# Replacing residues in a minibinder against an actinomycete phospholipid-binding protein

The surface covered by this binder consisted mostly of loops, arranged around a few strand residues with aromatic and polar side chains. The loops offered prolines, a phenylalanine, accessible backbone and charges of both signs. This surface belonged to a phospholipid-binding protein of the PBP family from Actinomycetes, and the binder was a helical miniprotein of 83 residues.

Target sequence: MSITVSSSAFADGGDIPRRFTCDGDDLSPPLAFGGIPSGARELTLLVEDPDAPNGTFVHWVAWGIDPAQPTLGEGEAAGGSGSNGFGRTGYGGPCPPPGPAHRYIFKVFALSRPSGLRAGATAADLRSAADGAVLAEGTLTGRYARE

Starting binder: MVDEILEELGFQAHVFYRLVKKLKRRIKREDGVEVRESELYEPVFEQIIENRYSSGVDVDVIAEAMLPAVREYVRRRRARRRR

Here is the predicted structure of the unmutated complex.
């Protein structure tokens, strides 16, 4: 069974509104997660741009999302926040080079046990903590292009 | 050109364009001057090279550090065009 990942702000494969990007307010978009297995102890979230020129760019490392309240509102921090590719903690919005749209993949893991992640954790730390504990996963893909 | 220079420097493109966006906004807000992002590429590159900034450092710290030099570049360029 897979997790559904959705946003009230954009459809899967659709455009991310400017509000959630470096061209707007740089707020994290609202997210909802469905189809969560009953055994899930924690949801974790990783947002990446695989189309970045220098290899995959990390926009958001998040954990400590309660499976019983499986949403994050606009601009809402998760229980834990890690390091993004901008050298900051938390969400950093799309800011691709002018030109073709990039994909921004919002990936959720439902874990059978707490991740144990600490403040400032990296994407690699999140993937390592999830290894062997993933009950289900899902993605939402957004697109964004700059002029 | 920009992408070639960034690749050679090992500087993340997302960080570069975010620096440029932030500096443009600061100059508009504080100096009342509207510039195109592309007008800031050269002075931002110069600052990255001169000061050896890494794209792994907090982007807002880098932007604050280079703002005076970028502001001065904008002022000099505009003074030339008025003459």
């Amino acid at each position: 069974m897979s997790i559904t990942v959705s946003s009230s702000a954009f459809a899967d494969g659709g455009d991310i509104p400017r509000r959630f990007t470096c061209d707007g307010d740089d707020l994290s978009p609202p997210l909802a997660f469905g189809g969560i297995p009953s055994g899930a102890r924690e949801l974790t979230l990783l947002v990446e741009d695989p189309d970045a020129p220098n290899g995959t760019f990390v926009h958001w490392v998040a954990w400590g999302i309660d499976p019983a309240q499986p949403t994050l509102g606009e601009g809402e921090a998760a229980g834990g926040s890690g390091s993004n590719g901008f050298g900051r903690t938390g969400y950093g919005g799309p800011c691709p080079p002018p030109g073709p749209a990039h994909r921004y993949i919002f990936k959720v893991f439902a874990l059978s046990r707490p991740s144990g992640l600490r403040a400032g954790a990296t994407a690699a730390d999140l993937r390592s903590a999830a290894d062997g504990a993933v009950l289900a996963e899902g993605t939402l893909t957004g697109r964004y292009a700059r002029e | 050109m920009v992408d070639e220079i960034l690749e050679e420097l090992g500087f993340q493109a997302h960080v570069f364009y975010r620096l440029v966006k932030k500096l443009k906004r600061r100059i508009k807000r504080e100096d009342g001057v509207e510039v195109r992002e592309s007008e800031l590429y050269e002075p931002v590159f110069e600052q990255i090279i001169e000061n050896r900034y890494s794209s792994g450092v907090d982007v807002d710290v880098i932007a604050e550090a280079m703002l005076p030099a970028v502001r001065e570049y904008v002022r000099r360029r505009r003074a030339r065009r008025r003459r």

All structures and outcomes described here were computed, with no binding measurements to back them.

Initially, the binder's second helix supplied most of the contacts, with His14 reaching the target's strands and its neighbours meeting the surrounding loops. Each step was compared with the reference, meaning the best design up to that point.

## Step 1: Lys21 to Arg

Binder Lys21, on helix 2, formed a salt bridge with target Asp23 and lay near target Arg146. Its replacement by arginine was predicted to be strongly deleterious and was dropped. No reliable complex emerged, although the bulkier cation may have been harder to accommodate beside Arg146.

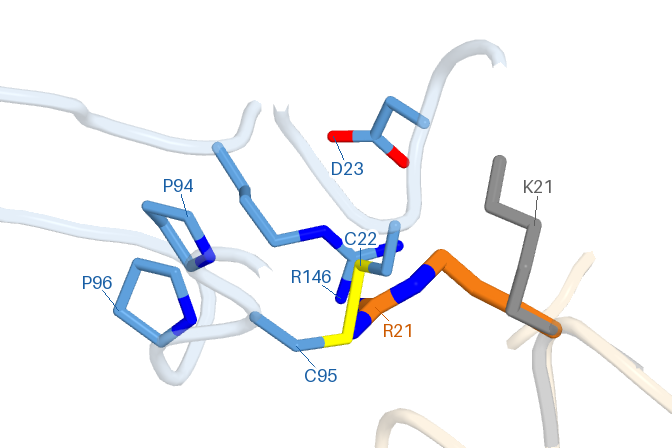
Lys21 to Arg is overlaid on the earlier pose, with the old side chain gray, the new one orange and target residues, including Asp23 and Arg146, blue. Only one of the repeated predictions is pictured each time, with dashes for its possible hydrogen bonds; only those that persist from model to model count as bonds in the text.

## Step 2: Gln12 to Leu and Val59 to His

The binder's loop residue Gln12 rested against target Asn54 and Phe57, while Val59, on helix 4, shared a backbone hydrogen bond with target Phe86. Together, the replacements were expected to reduce affinity sharply, so the reference stood. The binder could not be placed with confidence, and neither change could be singled out.

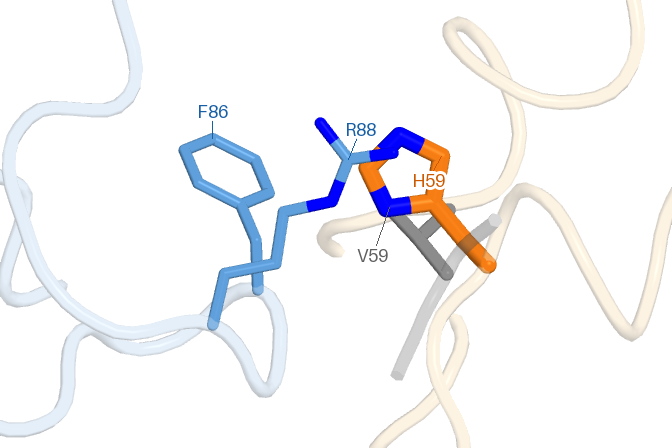
Val59 to His is shown beside target Phe86 and Arg88.

## Step 3: His14 to Glu and Asp58 to Pro

Binder His14 hydrogen-bonded to target Asp49, His59 and Tyr104, and the binder's loop residue Asp58 leaned on target Arg88. This pair was predicted to be highly deleterious and was discarded. Without a dependable pose, the effects of a new charge and a stiffer loop could not be separated.

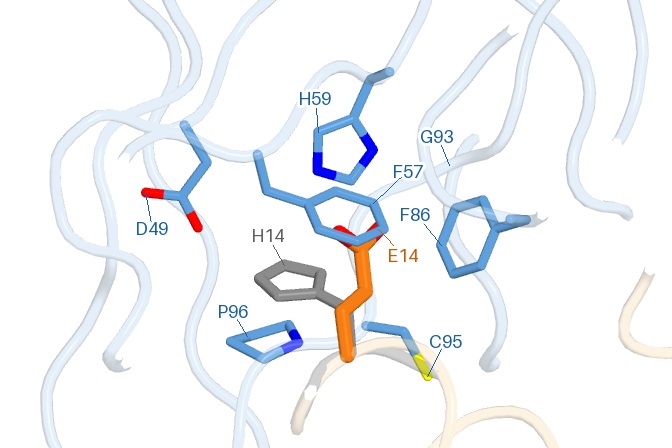
His14 to Glu is superimposed on the earlier pose near target Asp49, Phe57 and His59.

## Step 4: His14 to Lys

Besides making hydrogen bonds, binder His14 nestled among target Phe57, Phe86, Cys95 and Pro96. Lysine was expected to reduce affinity greatly, and histidine stayed. The binding geometry was uncertain, but a flexible chain ending in an amine plausibly could not reproduce the ring's hydrogen bonds.

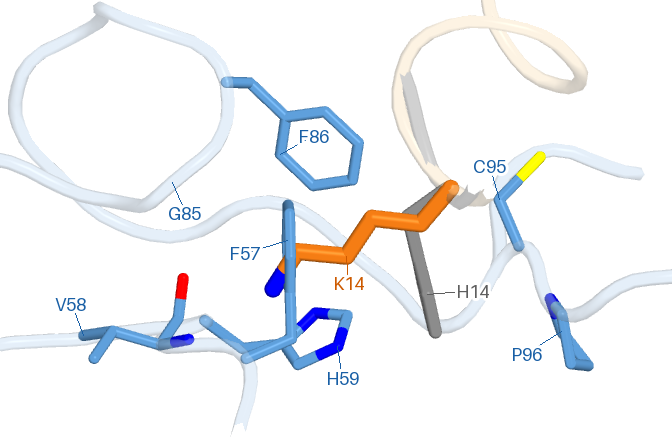
His14 to Lys is laid over the earlier pose among target Phe57, His59 and Phe86.

## Step 5: Tyr41 to Arg

Tyr41, on binder helix 3, only grazed target Pro98. Arginine here was predicted to be severely deleterious and was not kept. No trustworthy pose resulted, and so faint an original contact did not explain the loss.

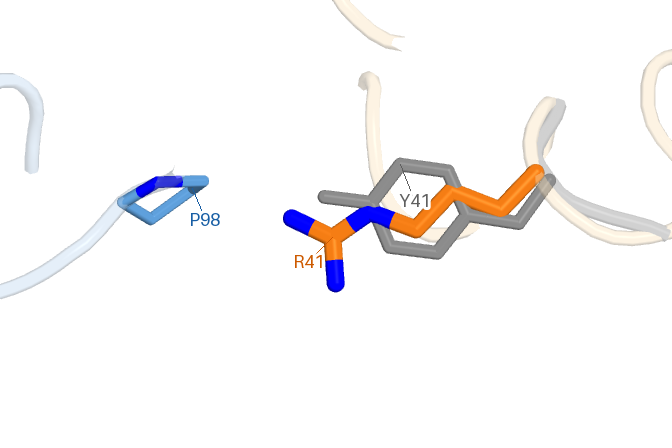
Tyr41 to Arg appears on the earlier pose with target Pro98.

## Step 6: Val15 to Ile and Tyr17 to His

On binder helix 2, Val15 touched target Phe57 and Phe86, and Tyr17 lay against target Pro97 and Pro98. A large reduction in affinity was expected from the pair, leaving the reference unchanged. The complex was poorly defined. Crowding at the phenylalanines or poorer coverage of the prolines could have contributed.

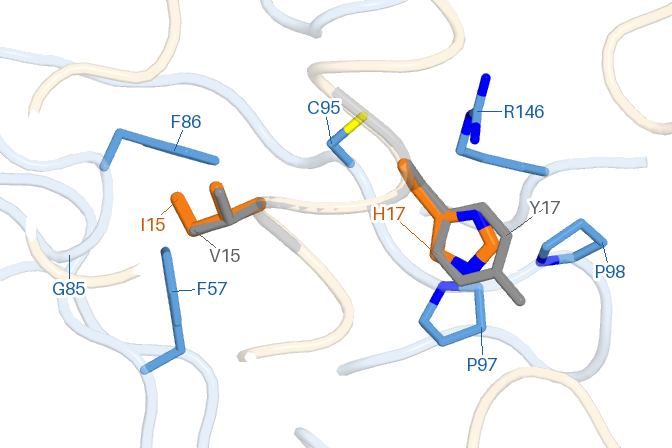
Val15 to Ile and Tyr17 to His are overlaid on the earlier pose near target Phe57, Phe86, Pro97 and Pro98.

## Step 7: Glu37 to Ser

Glu37, on binder helix 3, formed a salt bridge with target Arg146 while sitting near target Asp23. Serine was predicted to be strongly deleterious and was set aside. No convincing placement was found, but the salt bridge may have been worth more than relief from the neighbouring negative charge.

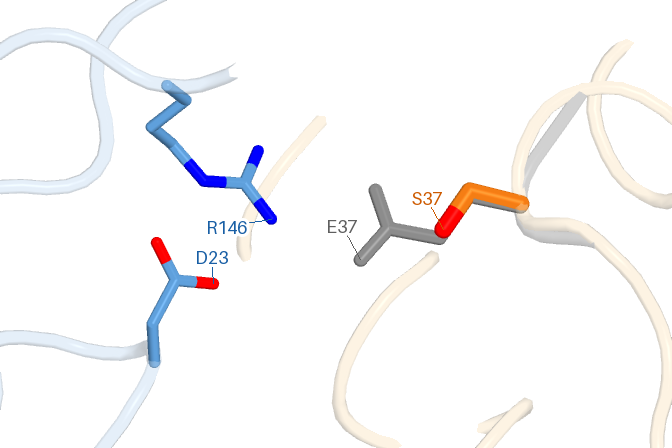
Glu37 to Ser is drawn on the earlier pose with target Asp23 and Arg146.

## Step 8: Gln12 to His and His14 to Glu

Binder Gln12 contacted target Asn54 and Phe57, and binder His14 bonded to target Asp49, His59 and Tyr104. These replacements were expected to enhance affinity greatly, and both entered the reference.

His12 kept the Phe57 contact. Glu14 hydrogen-bonded to target His59, Tyr104 and the Cys95 backbone, despite lying near the acidic Asp49. Elsewhere, binder Arg18 gained a bond to the target's Gly93 backbone, binder Val59 settled against target Phe86, and binder Lys22 approached the similarly charged target Arg88. A carboxylate may have suited the site's hydrogen-bond donors. However, Glu14 had fared badly alongside Pro58 in step 3, so its value may have depended on context, and the credit belonged to the pair.

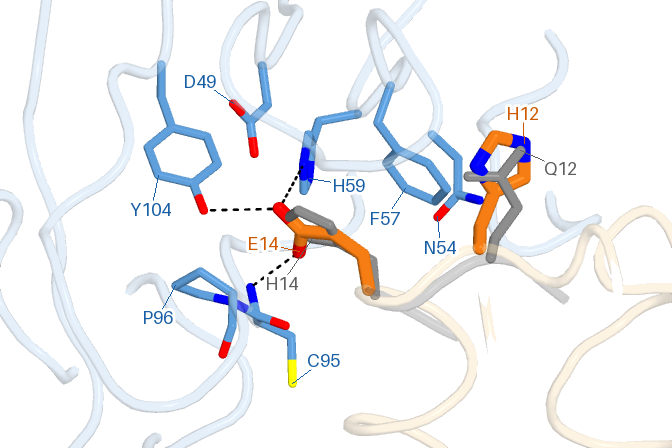
Gln12 to His and His14 to Glu are shown with target Asp49, Phe57, His59, Cys95 and Tyr104.

## Step 9: His12 to Leu and Glu14 to Asn

Binder His12 now touched target Phe57, and binder Glu14 bonded to target His59, Tyr104 and Cys95. Replacing both was predicted to be highly deleterious, so they remained. No reliable pose was available, though asparagine may have been too short to reach the same partners.

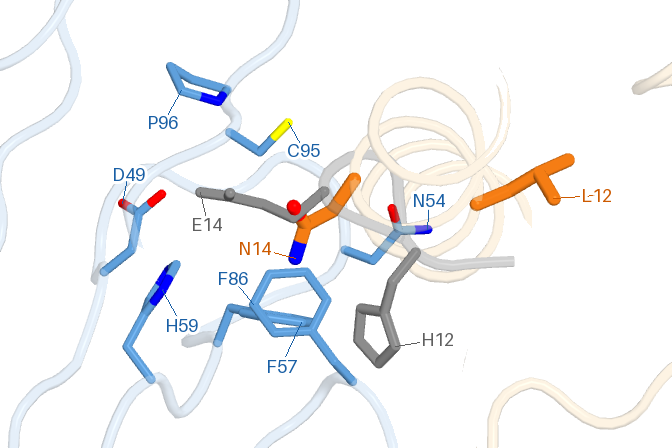
His12 to Leu and Glu14 to Asn are superimposed on the earlier pose near target Asn54, Phe57 and His59.

## Step 10: Glu37 to Arg and Tyr41 to Ile

Binder Glu37 paired with target Arg146, and binder Tyr41 brushed target Pro98. The double replacement was expected to reduce affinity steeply and was rejected. Its placement was uncertain. Repulsion between Arg37 and Arg146 would fit step 7, but position 41 had also been sensitive alone.

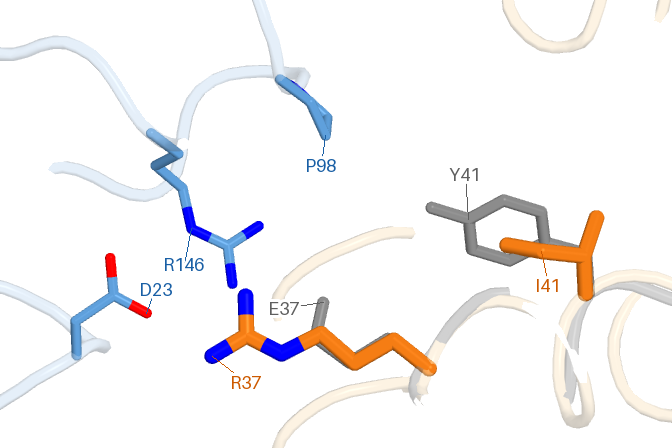
Glu37 to Arg and Tyr41 to Ile appear on the earlier pose with target Asp23, Pro98 and Arg146.

## Step 11: Arg18 to Met

Arg18, on binder helix 2, formed a salt bridge with target Asp26 and bonded to the Gly93 backbone. It also touched target Phe86 and Cys95, close to the positive Arg88. Methionine was predicted to be beneficial and was carried forward.

Met18 fitted against target Cys22, Phe86 and Cys95, and binder Arg25 regained a bond to the target's Gly24 backbone. Nonpolar packing and less repulsion from Arg88 probably outweighed the lost polar interactions.

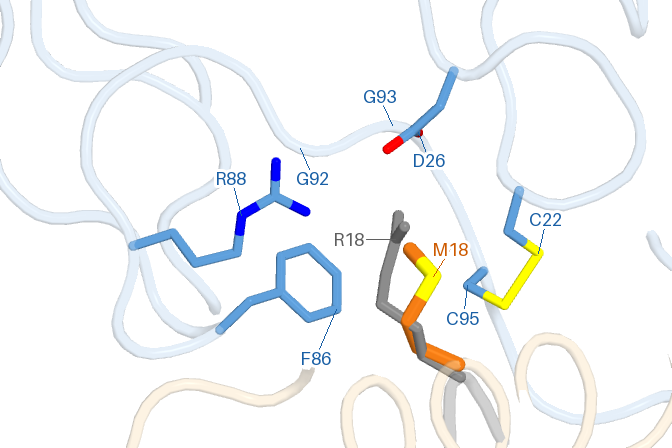
Arg18 to Met is shown among target Cys22, Asp26, Phe86, Arg88 and Cys95.

## Step 12: Glu14 to Gln and Tyr17 to Asn

Binder Glu14 bonded to target His59, Tyr104 and Cys95, while binder Tyr17 covered target Pro97 and Pro98. The prediction for this pair was strongly deleterious, and the reference held.

Gln14 bonded to target Asp49 in place of glutamate's partners. Asn17 traded proline packing for bonds to the target backbone at Cys95 and Pro96, and binder Arg25 lost its bond to target Asp23. The new hydrogen bonds apparently did not repay what was surrendered.

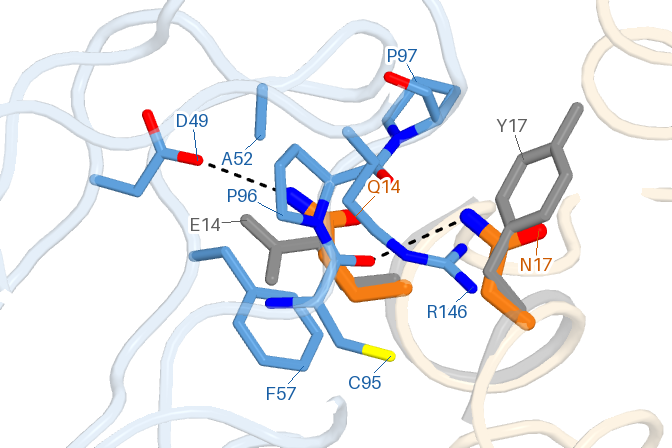
Glu14 to Gln and Tyr17 to Asn are drawn with target Asp49, Cys95, Pro96 and Pro97.

## Step 13: Glu14 to Tyr and Asp60 to Gln

Binder Glu14 reached target His59 and Tyr104, and Asp60, on binder helix 4, formed a salt bridge with target Arg88. These replacements were expected to reduce affinity greatly and were abandoned. The pose was unreliable, leaving both crowding by tyrosine and loss of the salt bridge as possible causes.

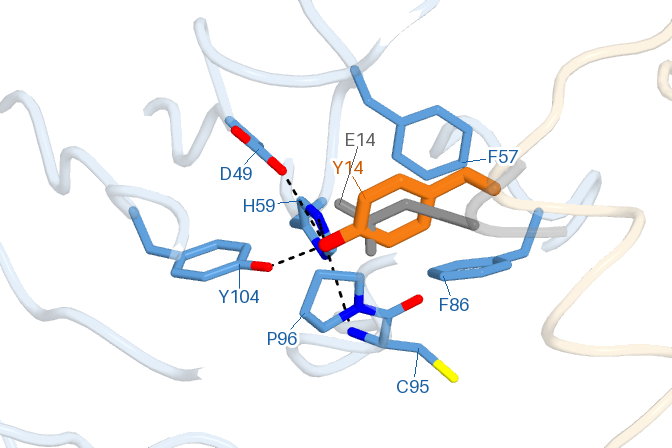
Glu14 to Tyr is shown near target Asp49, His59 and Tyr104.

## Step 14: Ala13 to Met and Glu14 to Phe

On binder helix 2, Ala13 touched target Pro53, next to Glu14 and its hydrogen-bond network. Enlarging both was predicted to be severely deleterious, and neither change survived. No clear pose emerged, but phenylalanine would be unable to supply glutamate's side-chain hydrogen bonds.

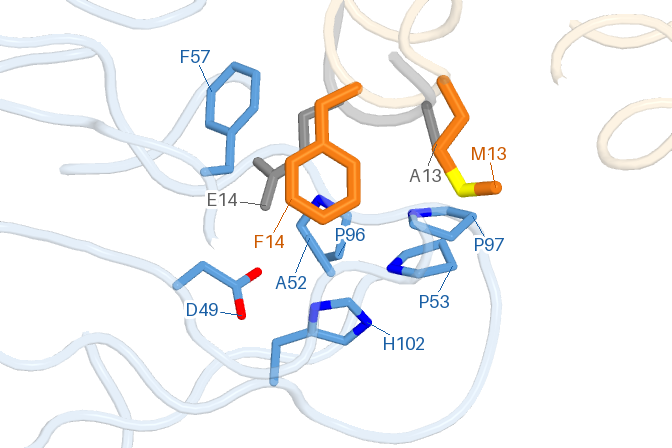
Ala13 to Met and Glu14 to Phe appear with target Asp49, Pro53 and Phe57.

## Step 15: Asp3 to Leu and Asp58 to Pro

Asp3, on binder helix 1, contacted target Pro97, and binder Asp58 contacted target Arg88. The pair was predicted to be roughly neutral and was not adopted. Leu3 still met Pro97, while Pro58 rested on target Gly87. This tolerance suggested that proline alone might not explain step 3.

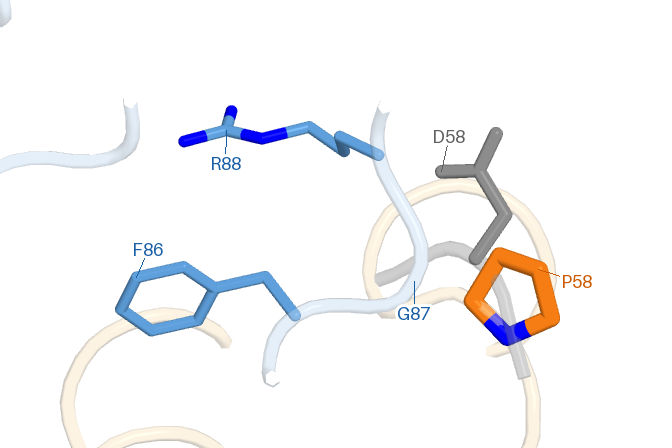
Asp58 to Pro is shown beside target Phe86, Gly87 and Arg88.

## Step 16: Phe45 to Leu and Ala79 to Glu

Neither Phe45, on binder helix 3, nor Ala79, on helix 4, touched the target consistently. Their replacement was expected to enhance affinity, and both changes joined the reference. The new residues also lacked lasting target contacts, so the interface offered no explanation, although an effect on the binder's own fold was possible.

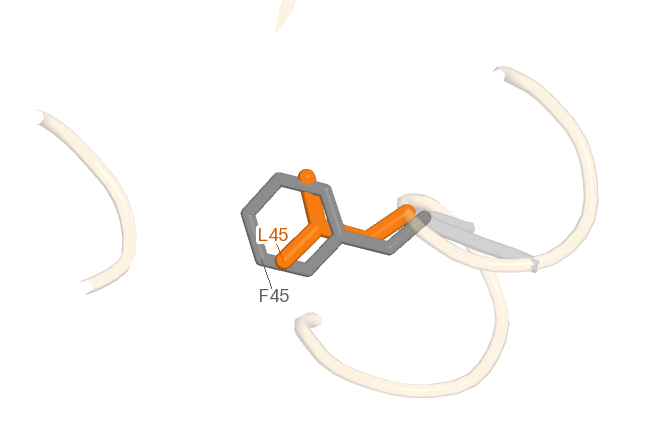
Phe45 to Leu is shown with no target residue near enough to draw.

## Step 17: Lys21 to Arg

In the updated reference, binder Lys21 lay against target Cys22 and paired with target Asp23, near Arg146. Arginine was predicted to be deleterious, so lysine stayed.

Arg21 kept the salt bridge and added bonds to the Cys22 and Asp23 backbone, but it lay near both Arg146 and the target's own Arg18. As in step 1, these positive surroundings may have suited arginine less well.

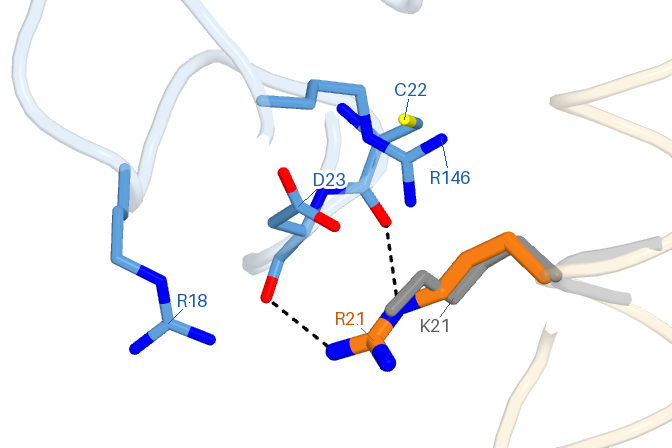
Lys21 to Arg is drawn with target Arg18, Cys22, Asp23 and Arg146.

## Step 18: Glu14 to Tyr and Asp58 to Thr

Binder Glu14 retained its bonds to target His59, Tyr104 and Cys95, and binder Asp58 still touched target Arg88. A large drop in affinity was expected from this pair, which was discarded. The pose was doubtful. The parallel with step 13 implicated tyrosine without isolating it.

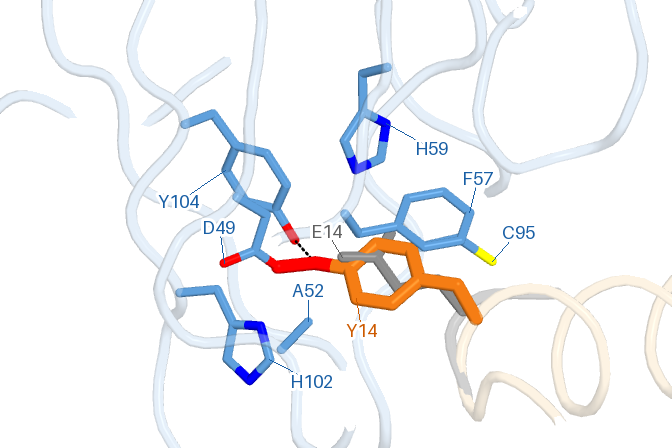
Glu14 to Tyr appears among target Asp49, Phe57, His59, His102 and Tyr104.

## The resulting design

The best design came from step 16 and carried Gln12 to His, His14 to Glu, Arg18 to Met, Phe45 to Leu and Ala79 to Glu. Together these were expected to enhance affinity greatly over the start, and the interface was modelled with confidence.

Final binder: MVDEILEELGFHAEVFYMLVKKLKRRIKREDGVEVRESELYEPVLEQIIENRYSSGVDVDVIAEAMLPAVREYVRRRRERRRR

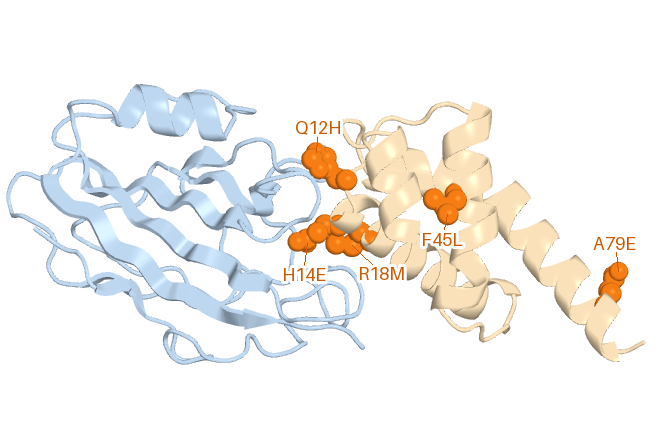
The final complex is shown with the target pale blue, the binder pale orange and side chains that differ from the start as orange spheres.

## What this target asked of a binder

The predictions favored an interface carried by binder helix 2. At its centre, Glu14, introduced with His12, reached target His59, Tyr104 and the Cys95 backbone. Largely nonpolar contacts surrounded it: binder Val15 on the target's phenylalanines, Tyr17 on its prolines, and Met18, preferred to arginine, against its Cys22, Phe86 and Cys95.

Further out, the favored design paired binder Lys21, Glu37 and Asp60 with target Asp23, Arg146 and Arg88, respectively, while binder Arg25 and Val59 hydrogen-bonded to target backbone.

The clearest things to avoid in the binder were lysine at 14, arginine at 21 or 41, and loss of the acid at 37. Amides or large aromatics at 14, leucine at 12 and smaller polar residues at 17 were also disfavored, although each was tested only alongside another replacement.